The target is a DUF2642 domain-containing protein from Brevibacillus.

Target sequence: MFRKELEEYIGFEVQIHVLQRIIYGILREVTNATVTVRILNGPDYSEYEDVEVPMLNISYVTIP

Starting binder sequence: MSRAERILEELRRIFLENEEVRKKVSPEKIEEVIEDFREMAERDPEALENLLNEIRSAVESGKPAPRIFQPDGKETEELQNISAALAAKNQ

A model of the two together, with the target as the first chain:
Amino acid sequence: MFRKELEEYIGFEVQIHVLQRIIYGILREVTNATVTVRILNGPDYSEYEDVEVPMLNISYVTIP
Amino acid sequence: MSRAERILEELRRIFLENEEVRKKVSPEKIEEVIEDFREMAERDPEALENLLNEIRSAVESGKPAPRIFQPDGKETEELQNISAALAAKNQ
């Protein structure tokens, strides 16, 4: 249910609330075990890093 | 009263005071959503505080409430109904 509903927002900017921090990025992939977000960085945000977040570490996710 | 309980009480008040929320979500289901938040706070109290701030900010500014997804929430559908009702009043 969470996976199925969140998958609808692939391509959207999301905020992943984990213990003691918030990970900001573009939602790229949702599996049963992980949520992957793409963080833009580098000069002019032309580079990216895909960060795989374990589902067990996630308290909640928001989509503005 | 603990910090977490004060936050949960404020969220309950926000939900129950909103006419659109009351029309769509029973008080019983509101309490079940609050329990999901309490369980989250046991592991990550800062997340609960952040959640309150996001909801309060949306209500005060009149902007649409954010969509909120809890991986282990039992009342996920009712949480979405609450969020939608909060946004409708300010739209």
């Amino acid at each position: 249910m969470f996976r199925k509903e969140l998958e609808e927002y692939i391509g959207f900017e999301v905020q992943i609330h984990v213990l003691q921090r918030i990970i900001y990025g573009i939602l790229r992939e949702v599996t049963n075990a992980t949520v992957t977000v793409r963080i833009l960085n580098g000069p002019d945000y032309s580079e990216y890093e895909d960060v795989e977040v374990p589902m067990l570490n996630i308290s909640y996710v928001t989509i503005p | 009263m603990s910090r977490a309980e004060r936050i949960l009480e404020e969220l309950r008040r926000i939900f129950l005071e909103n006419e659109e929320v009351r029309k769509k979500v029973s008080p019983e289901k509101i309490e079940e959503v609050i329990e999901d938040f309490r369980e989250m706070a046991e592991r990550d109290p800062e997340a609960l505080e952040n959640l309150l701030n996001e909801i309060r900010s949306a209500v005060e500014s009149g902007k649409p409430a954010p969509r909120i997804f809890q991986p282990d929430g039992k009342e996920t559908e009712e949480l979405q109904n609450i969020s939608a009702a909060l946004a409708a009043k300010n739209q």

All structures and changes in binding described here are predicted, not measured.

Candidate 1 is I34L+D44N+Q70L. The binder's loop residue Asp44 hydrogen-bonds to target Ser59 and the Leu19 backbone, while its strand residue Gln70 only grazes the target and helical Ile34 makes no lasting contact. Once these mutations are made, the predicted interaction is strengthened, and this becomes the running best. Asn44 keeps the Ser59 bond and switches its backbone partner to target Val18. Leu70 takes over from binder Ile68 against target Tyr60, a plausible hydrophobic gain, though no mutation is tested alone.

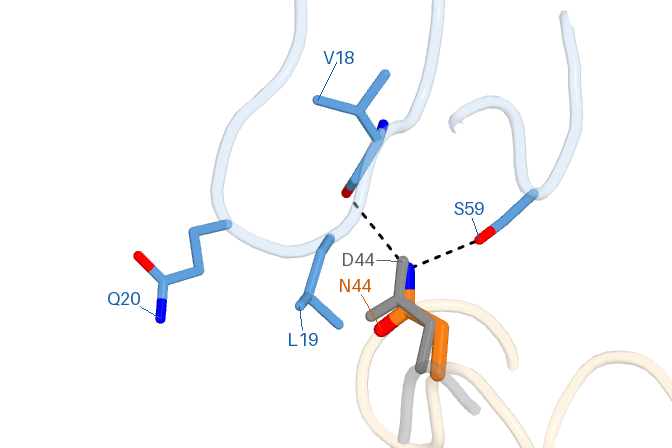
D44N with target Val18, Leu19, Gln20 and Ser59 (old side chain gray, new orange, target blue). The close-ups each come from a single predicted structure, whose polar contacts are dashed; the text counts only contacts that most of the models share.

Candidate 2 is F69Y+P71A. On the binder's strand, Phe69 lies against target Phe2, Glu5, Leu6, Tyr9, Val61 and Ile63; in the following loop, Pro71 meets target Phe2, Met55 and Ile58. With these mutations, the binder is expected to bind about as strongly, so the running best stands. Tyr69 hydrogen-bonds to target Tyr9, and Ala71, having the amide hydrogen that proline lacks, bonds to the target Ser59 backbone. Lost packing on Leu6, Val61 and Met55 may offset these gains.

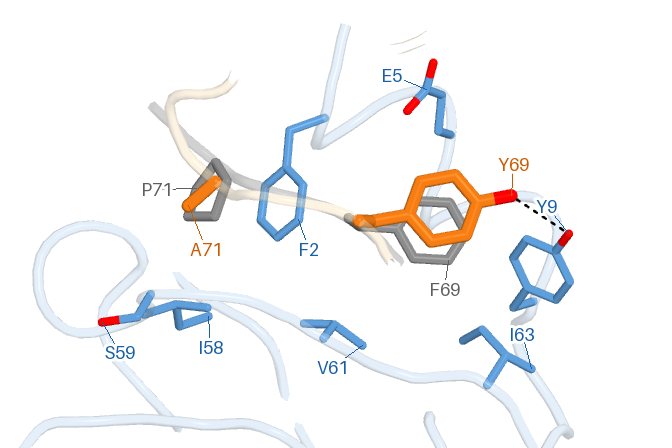
F69Y+P71A with target Phe2, Glu5, Tyr9, Ile58 and Ser59.

Candidate 3 is F69Y+P71A+T76S; the binder's helical Thr76 only brushes target Met1, Phe2 and Glu5. For this combination, predicted binding improves, and all three are carried forward. Ser76 hydrogen-bonds to target Glu5. Only T76S separates this from candidate 2, so that bond probably tips the balance.

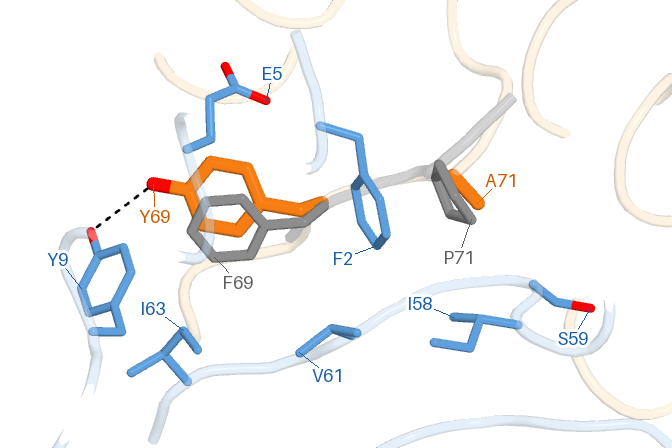
F69Y+P71A in candidate 3, with target Phe2, Glu5, Tyr9 and Ser59.

Candidate 4 is S83A, at a binder helix position with no stable target contact. As a result, predicted affinity is essentially neither gained nor lost, and the mutation is dropped. Ala83 also stays out of the interface.

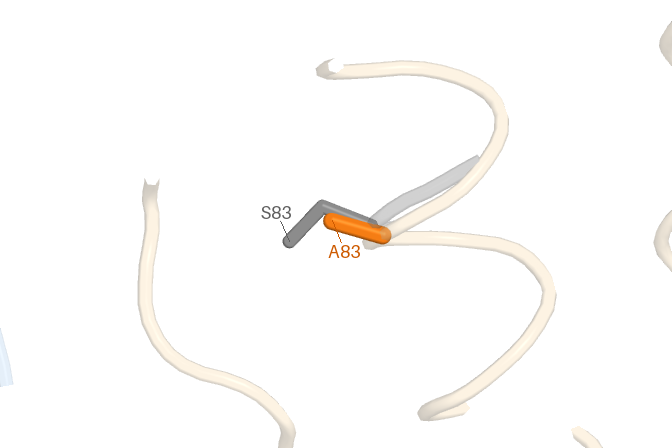
S83A, with no target residue near enough to draw.

Candidate 5 is R43M+Y69L+L70D. Binder Arg43 hydrogen-bonds from a helix to the target Leu56 backbone, Tyr69 sits among target Phe2, Glu5, Tyr9 and Ile63, and Leu70 rests on target Tyr60. The predicted outcome for target engagement is a large loss. No reliable bound arrangement emerges. Losing the ring or placing a charge against Tyr60 could each be costly.

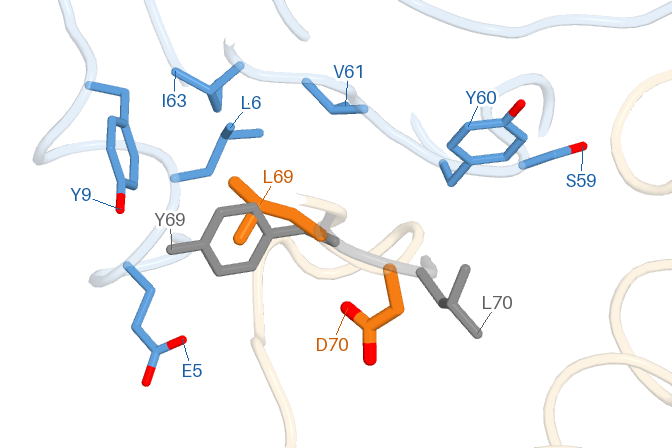
Y69L+L70D with target Glu5, Tyr9, Tyr60 and Ile63.

Candidate 6, L51P+Y69L+L70V, changes the same strand pair and the binder's helical Leu51, which packs against target Tyr60 and bonds to it through its backbone. Once these mutations are made, the modelled interaction is severely undermined. The binder cannot be placed with confidence. Proline may disrupt the helix, and the smaller strand residues may fit poorly.

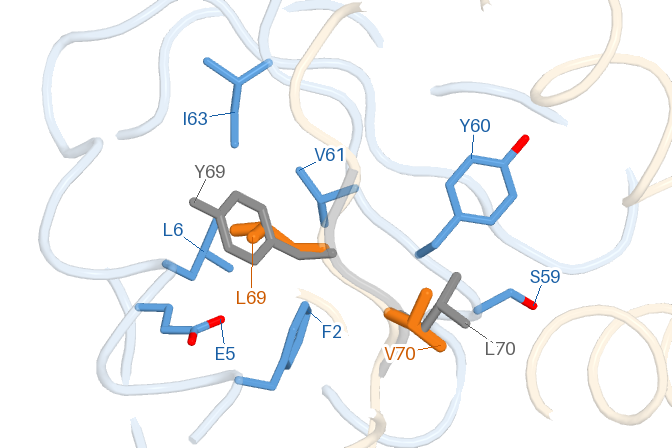
Y69L+L70V with target Phe2, Leu6, Tyr60 and Val61.

Candidate 7 is N44R, replacing the binder's link to target Val18, Leu19 and Ser59. Mutated this way, the binder is expected to bind far less strongly. Arg44 abandons those partners for the backbone of target Leu56 and Asn57, suggesting that it is too long for a site suited to short polar groups.

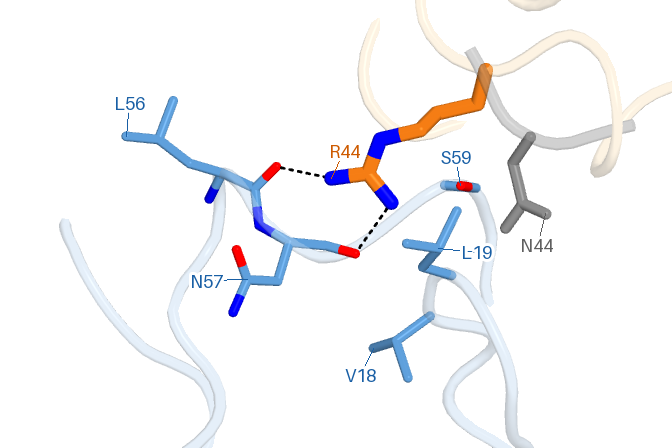
N44R with target Val18, Leu19, Leu56, Asn57 and Ser59.

Candidate 8 is R43F+E46D+A71T. Binder Arg43 bonds to target Leu56, Glu46 skims target Gln20, and Ala71 nestles against target Phe2 and Ile58. For this set, predicted binding worsens. Phe43 cannot keep the bond, and Asp46 has no lasting contact. Thr71 adds hydrogen bonds to the target backbone but stops packing on Ile58, so the additions apparently fail to repay the losses.

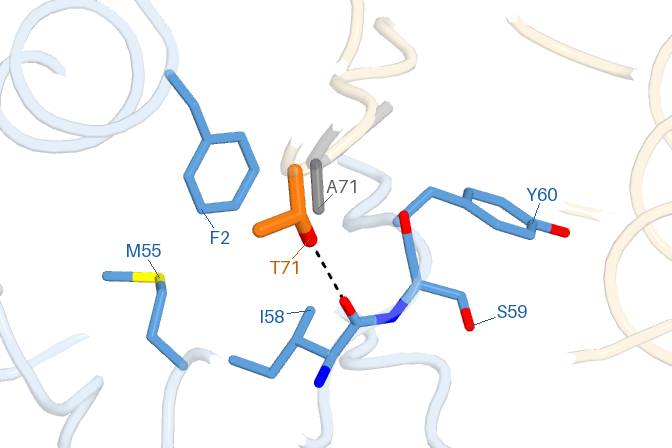
A71T with target Phe2, Met55, Ile58 and Ser59.

Candidate 9 is A87G, in the binder's C-terminal helix and outside the interface. As a result, predicted affinity is gained, giving a new running best. Gly87 has no target partner either. Binder Pro66 regains a contact with target Thr62, but it does so in weaker candidates too, so the contacts do not explain the gain.

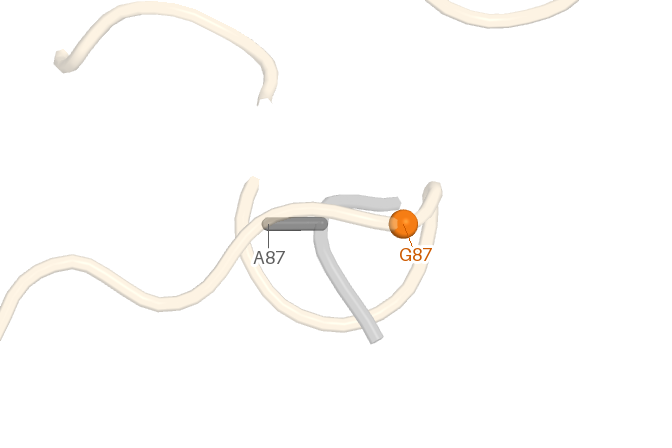
A87G, with no target residue in range.

Candidate 10 is Y69F+N90L. Binder Tyr69 hydrogen-bonds to target Tyr9, while helical Asn90 has no steady partner on the target. The computed outcome for engagement is a loss. Phe69 keeps the packing and adds target Leu6, but cannot bond to Tyr9. The missing hydroxyl is the likely cause, although Leu90, still outside the interface, may contribute.

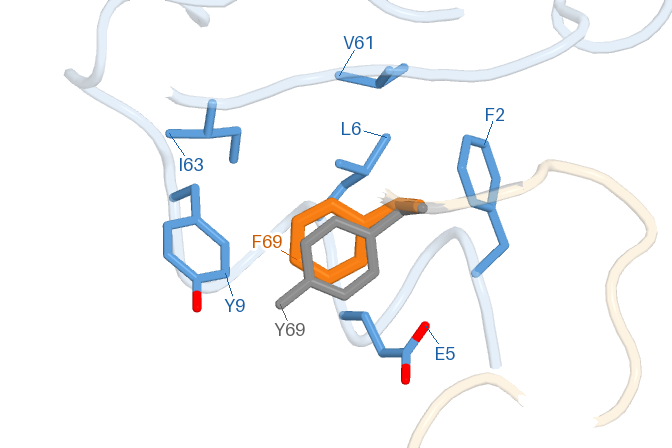
Y69F with target Phe2, Glu5, Leu6 and Tyr9.

Candidate 11 is E46V+Y69R+S76R. Binder Glu46 lightly touches target Gln20, Tyr69 fills the patch beside target Tyr9, and Ser76 bonds to target Glu5. Once these mutations are made, the predicted interaction is greatly weakened. Arg69 still bonds to Tyr9 but leaves target Glu5 and Ile63, and neither Val46 nor Arg76 holds a contact. Binder Glu75 moves against the like-charged Glu5. Poorer packing and repulsion probably combine.

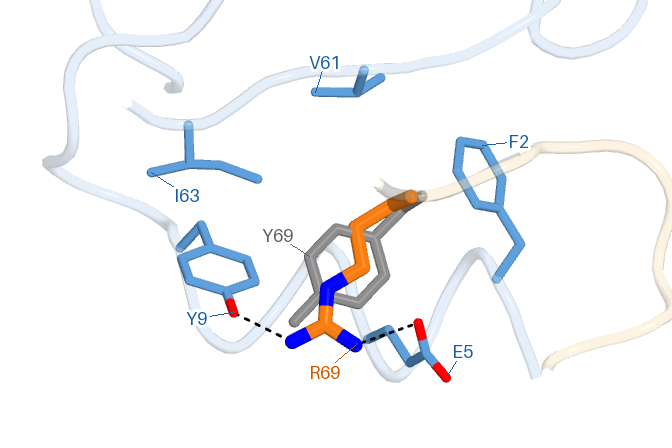
Y69R with target Phe2, Glu5, Tyr9 and Ile63.

Candidate 12 is E42R+E75H, at binder helix and loop positions that make no persistent target contact. With both changes, the binder is expected to bind more strongly, and it becomes the running best. Neither new residue engages the target, so direct contacts offer no explanation. Shedding negative charge may suit this acidic target.

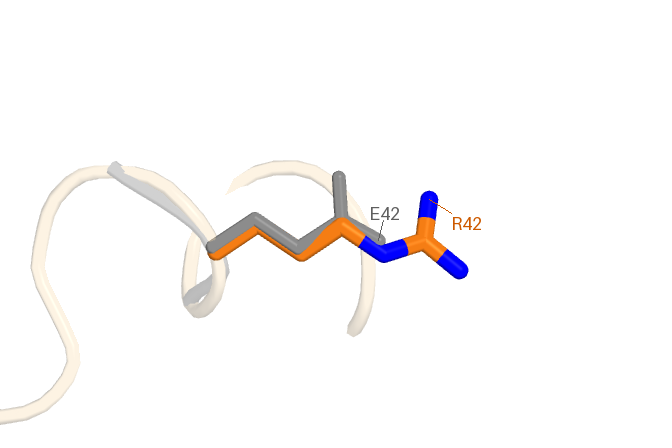
E42R, with no target residue close enough to show.

Candidate 13 is N50S+E54Y, both on one binder helix. Asn50 grazes target His17, Ile22 and Tyr60, and Glu54 hydrogen-bonds to target His17 and Tyr60. For this pair, modelled binding worsens. Ser50 remains peripheral, while Tyr54 trades those bonds for one to target Gln15 and packing on Thr62. A carboxylate seems the better bridge between His17 and Tyr60.

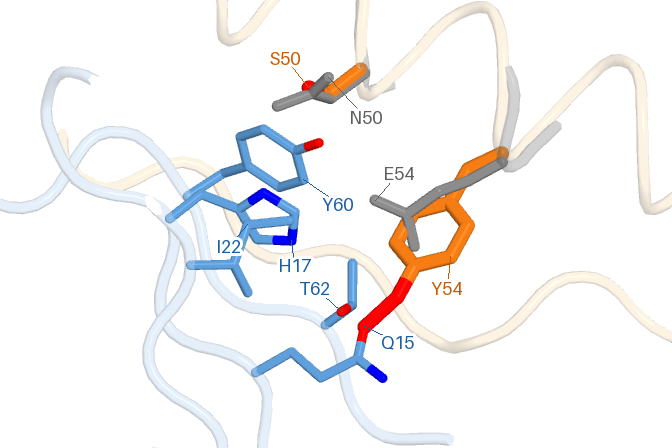
N50S+E54Y with target Gln15, His17, Tyr60 and Thr62.

Candidate 14 is L70F, where the binder's strand leans on target Tyr60. As a result, much predicted affinity is lost. There is no trustworthy model of the complex to inspect, but the rigid, larger ring may not fit where leucine does.

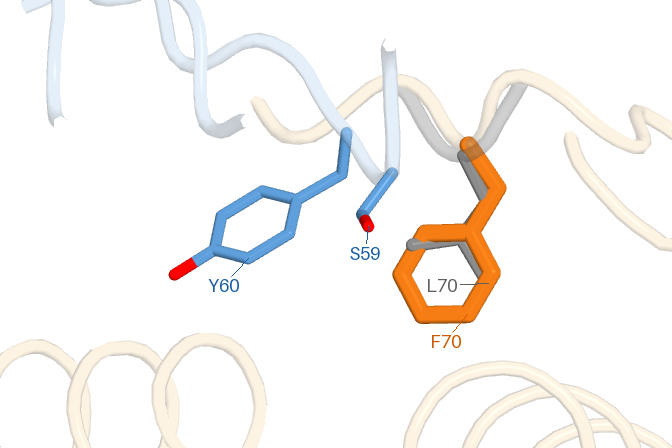
L70F with target Ser59 and Tyr60.

Candidate 15 is R67I. The binder's strand residue Arg67 lies on target Tyr9 and Ile63, hydrogen-bonding to Tyr9 and pairing backbones with Ile63. The predicted outcome for engagement is a large loss. Ile67 keeps Ile63 but loses Tyr9 entirely, and binder Leu70 comes off target Tyr60. Holding Tyr9 appears to need a long side chain with a polar tip.

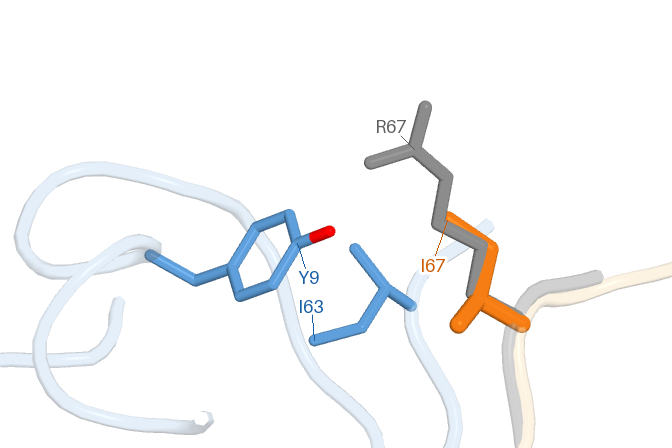
R67I with target Tyr9 and Ile63.

Candidate 16 is M40A+E54D+Y69F. The binder's helical Met40 covers target Ser59 and Tyr60, Glu54 bonds to target His17 and Tyr60, and Tyr69 bonds to target Tyr9. Once these mutations are made, the computed interaction is undermined. All those contacts disappear, along with binder Leu51's bond to Tyr60. Ala40 and Asp54 seem too short to reach, though the cost cannot be divided among the three mutations.

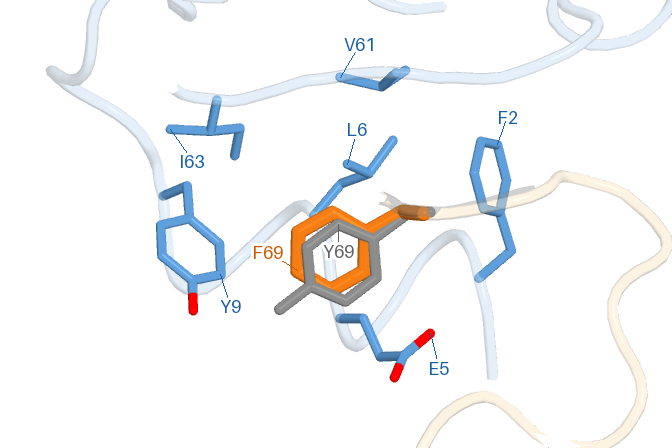
Y69F in candidate 16, with target Phe2, Leu6, Tyr9 and Ile63.

Candidate 17 is R67Y+A71N. Binder Arg67 bonds to target Tyr9, and Ala71 touches target Phe2 and Ile58. Carrying both mutations, the binder is expected to bind far less strongly. Tyr67 packs against Tyr9 without bonding to it, and Asn71 exchanges packing on Ile58 for bonds to the backbone of target Met55 and Ile58. These losses echo candidates 15 and 8, and either could be responsible.

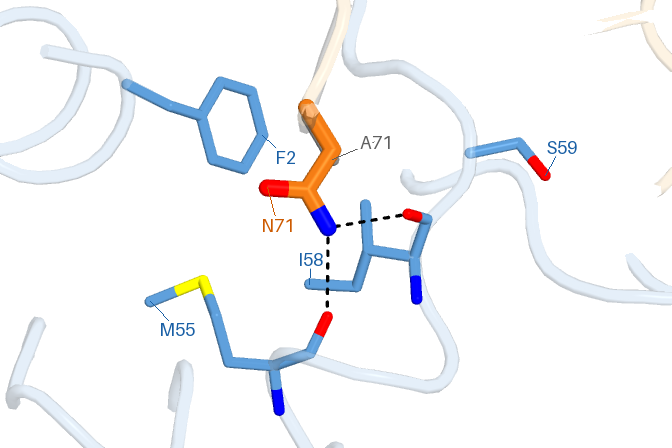
A71N with target Phe2, Met55, Ile58 and Ser59.

The best design overall is candidate 12, carrying I34L+E42R+D44N+F69Y+Q70L+P71A+E75H+T76S+A87G. It is predicted to bind far better than the start, with a confidently modelled interface.

Final sequence: MSRAERILEELRRIFLENEEVRKKVSPEKIEEVLEDFREMARRNPEALENLLNEIRSAVESGKPAPRIYLADGKHSEELQNISAALGAKNQ

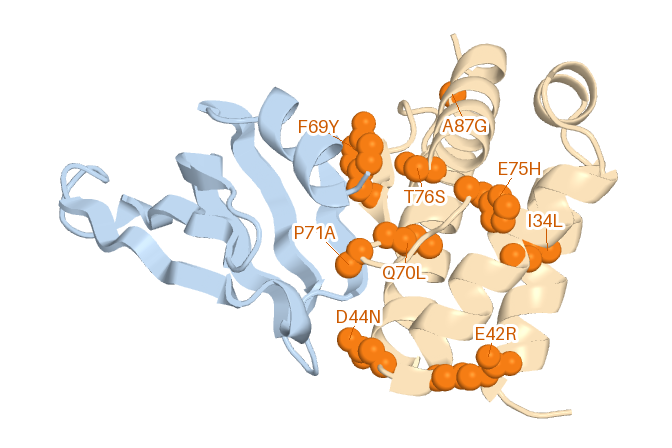
The final complex, with the target pale blue, the binder pale orange and mutated side chains as orange spheres.

The predictions favor a binder whose backbone at positions 67, 69 and 71 pairs with target Ile63, Val61 and Ser59. Along this stretch, they prefer Arg67 and Tyr69, which both pack against and hydrogen-bond to target Tyr9, followed by aliphatic Leu70 and small Ala71. Target Tyr60 is surrounded by the binder's nonpolar Met40, Ala47, Leu51 and Leu70, with Glu54 bridging it to target His17. Short polar side chains suit the flanks: Asn44 for target Val18 and Ser59, and Ser76 for target Glu5. Less negative charge outside the interface may also help.

The predictions disfavor arginine at binder position 44, isoleucine at 67 and phenylalanine at 70. Less certainly, because these changes come in combinations, they also argue against losing the ring or hydroxyl at 69, replacing Glu54 or Arg43, shortening Met40, or placing proline at 51, a charge at 70 or a larger polar residue at 71.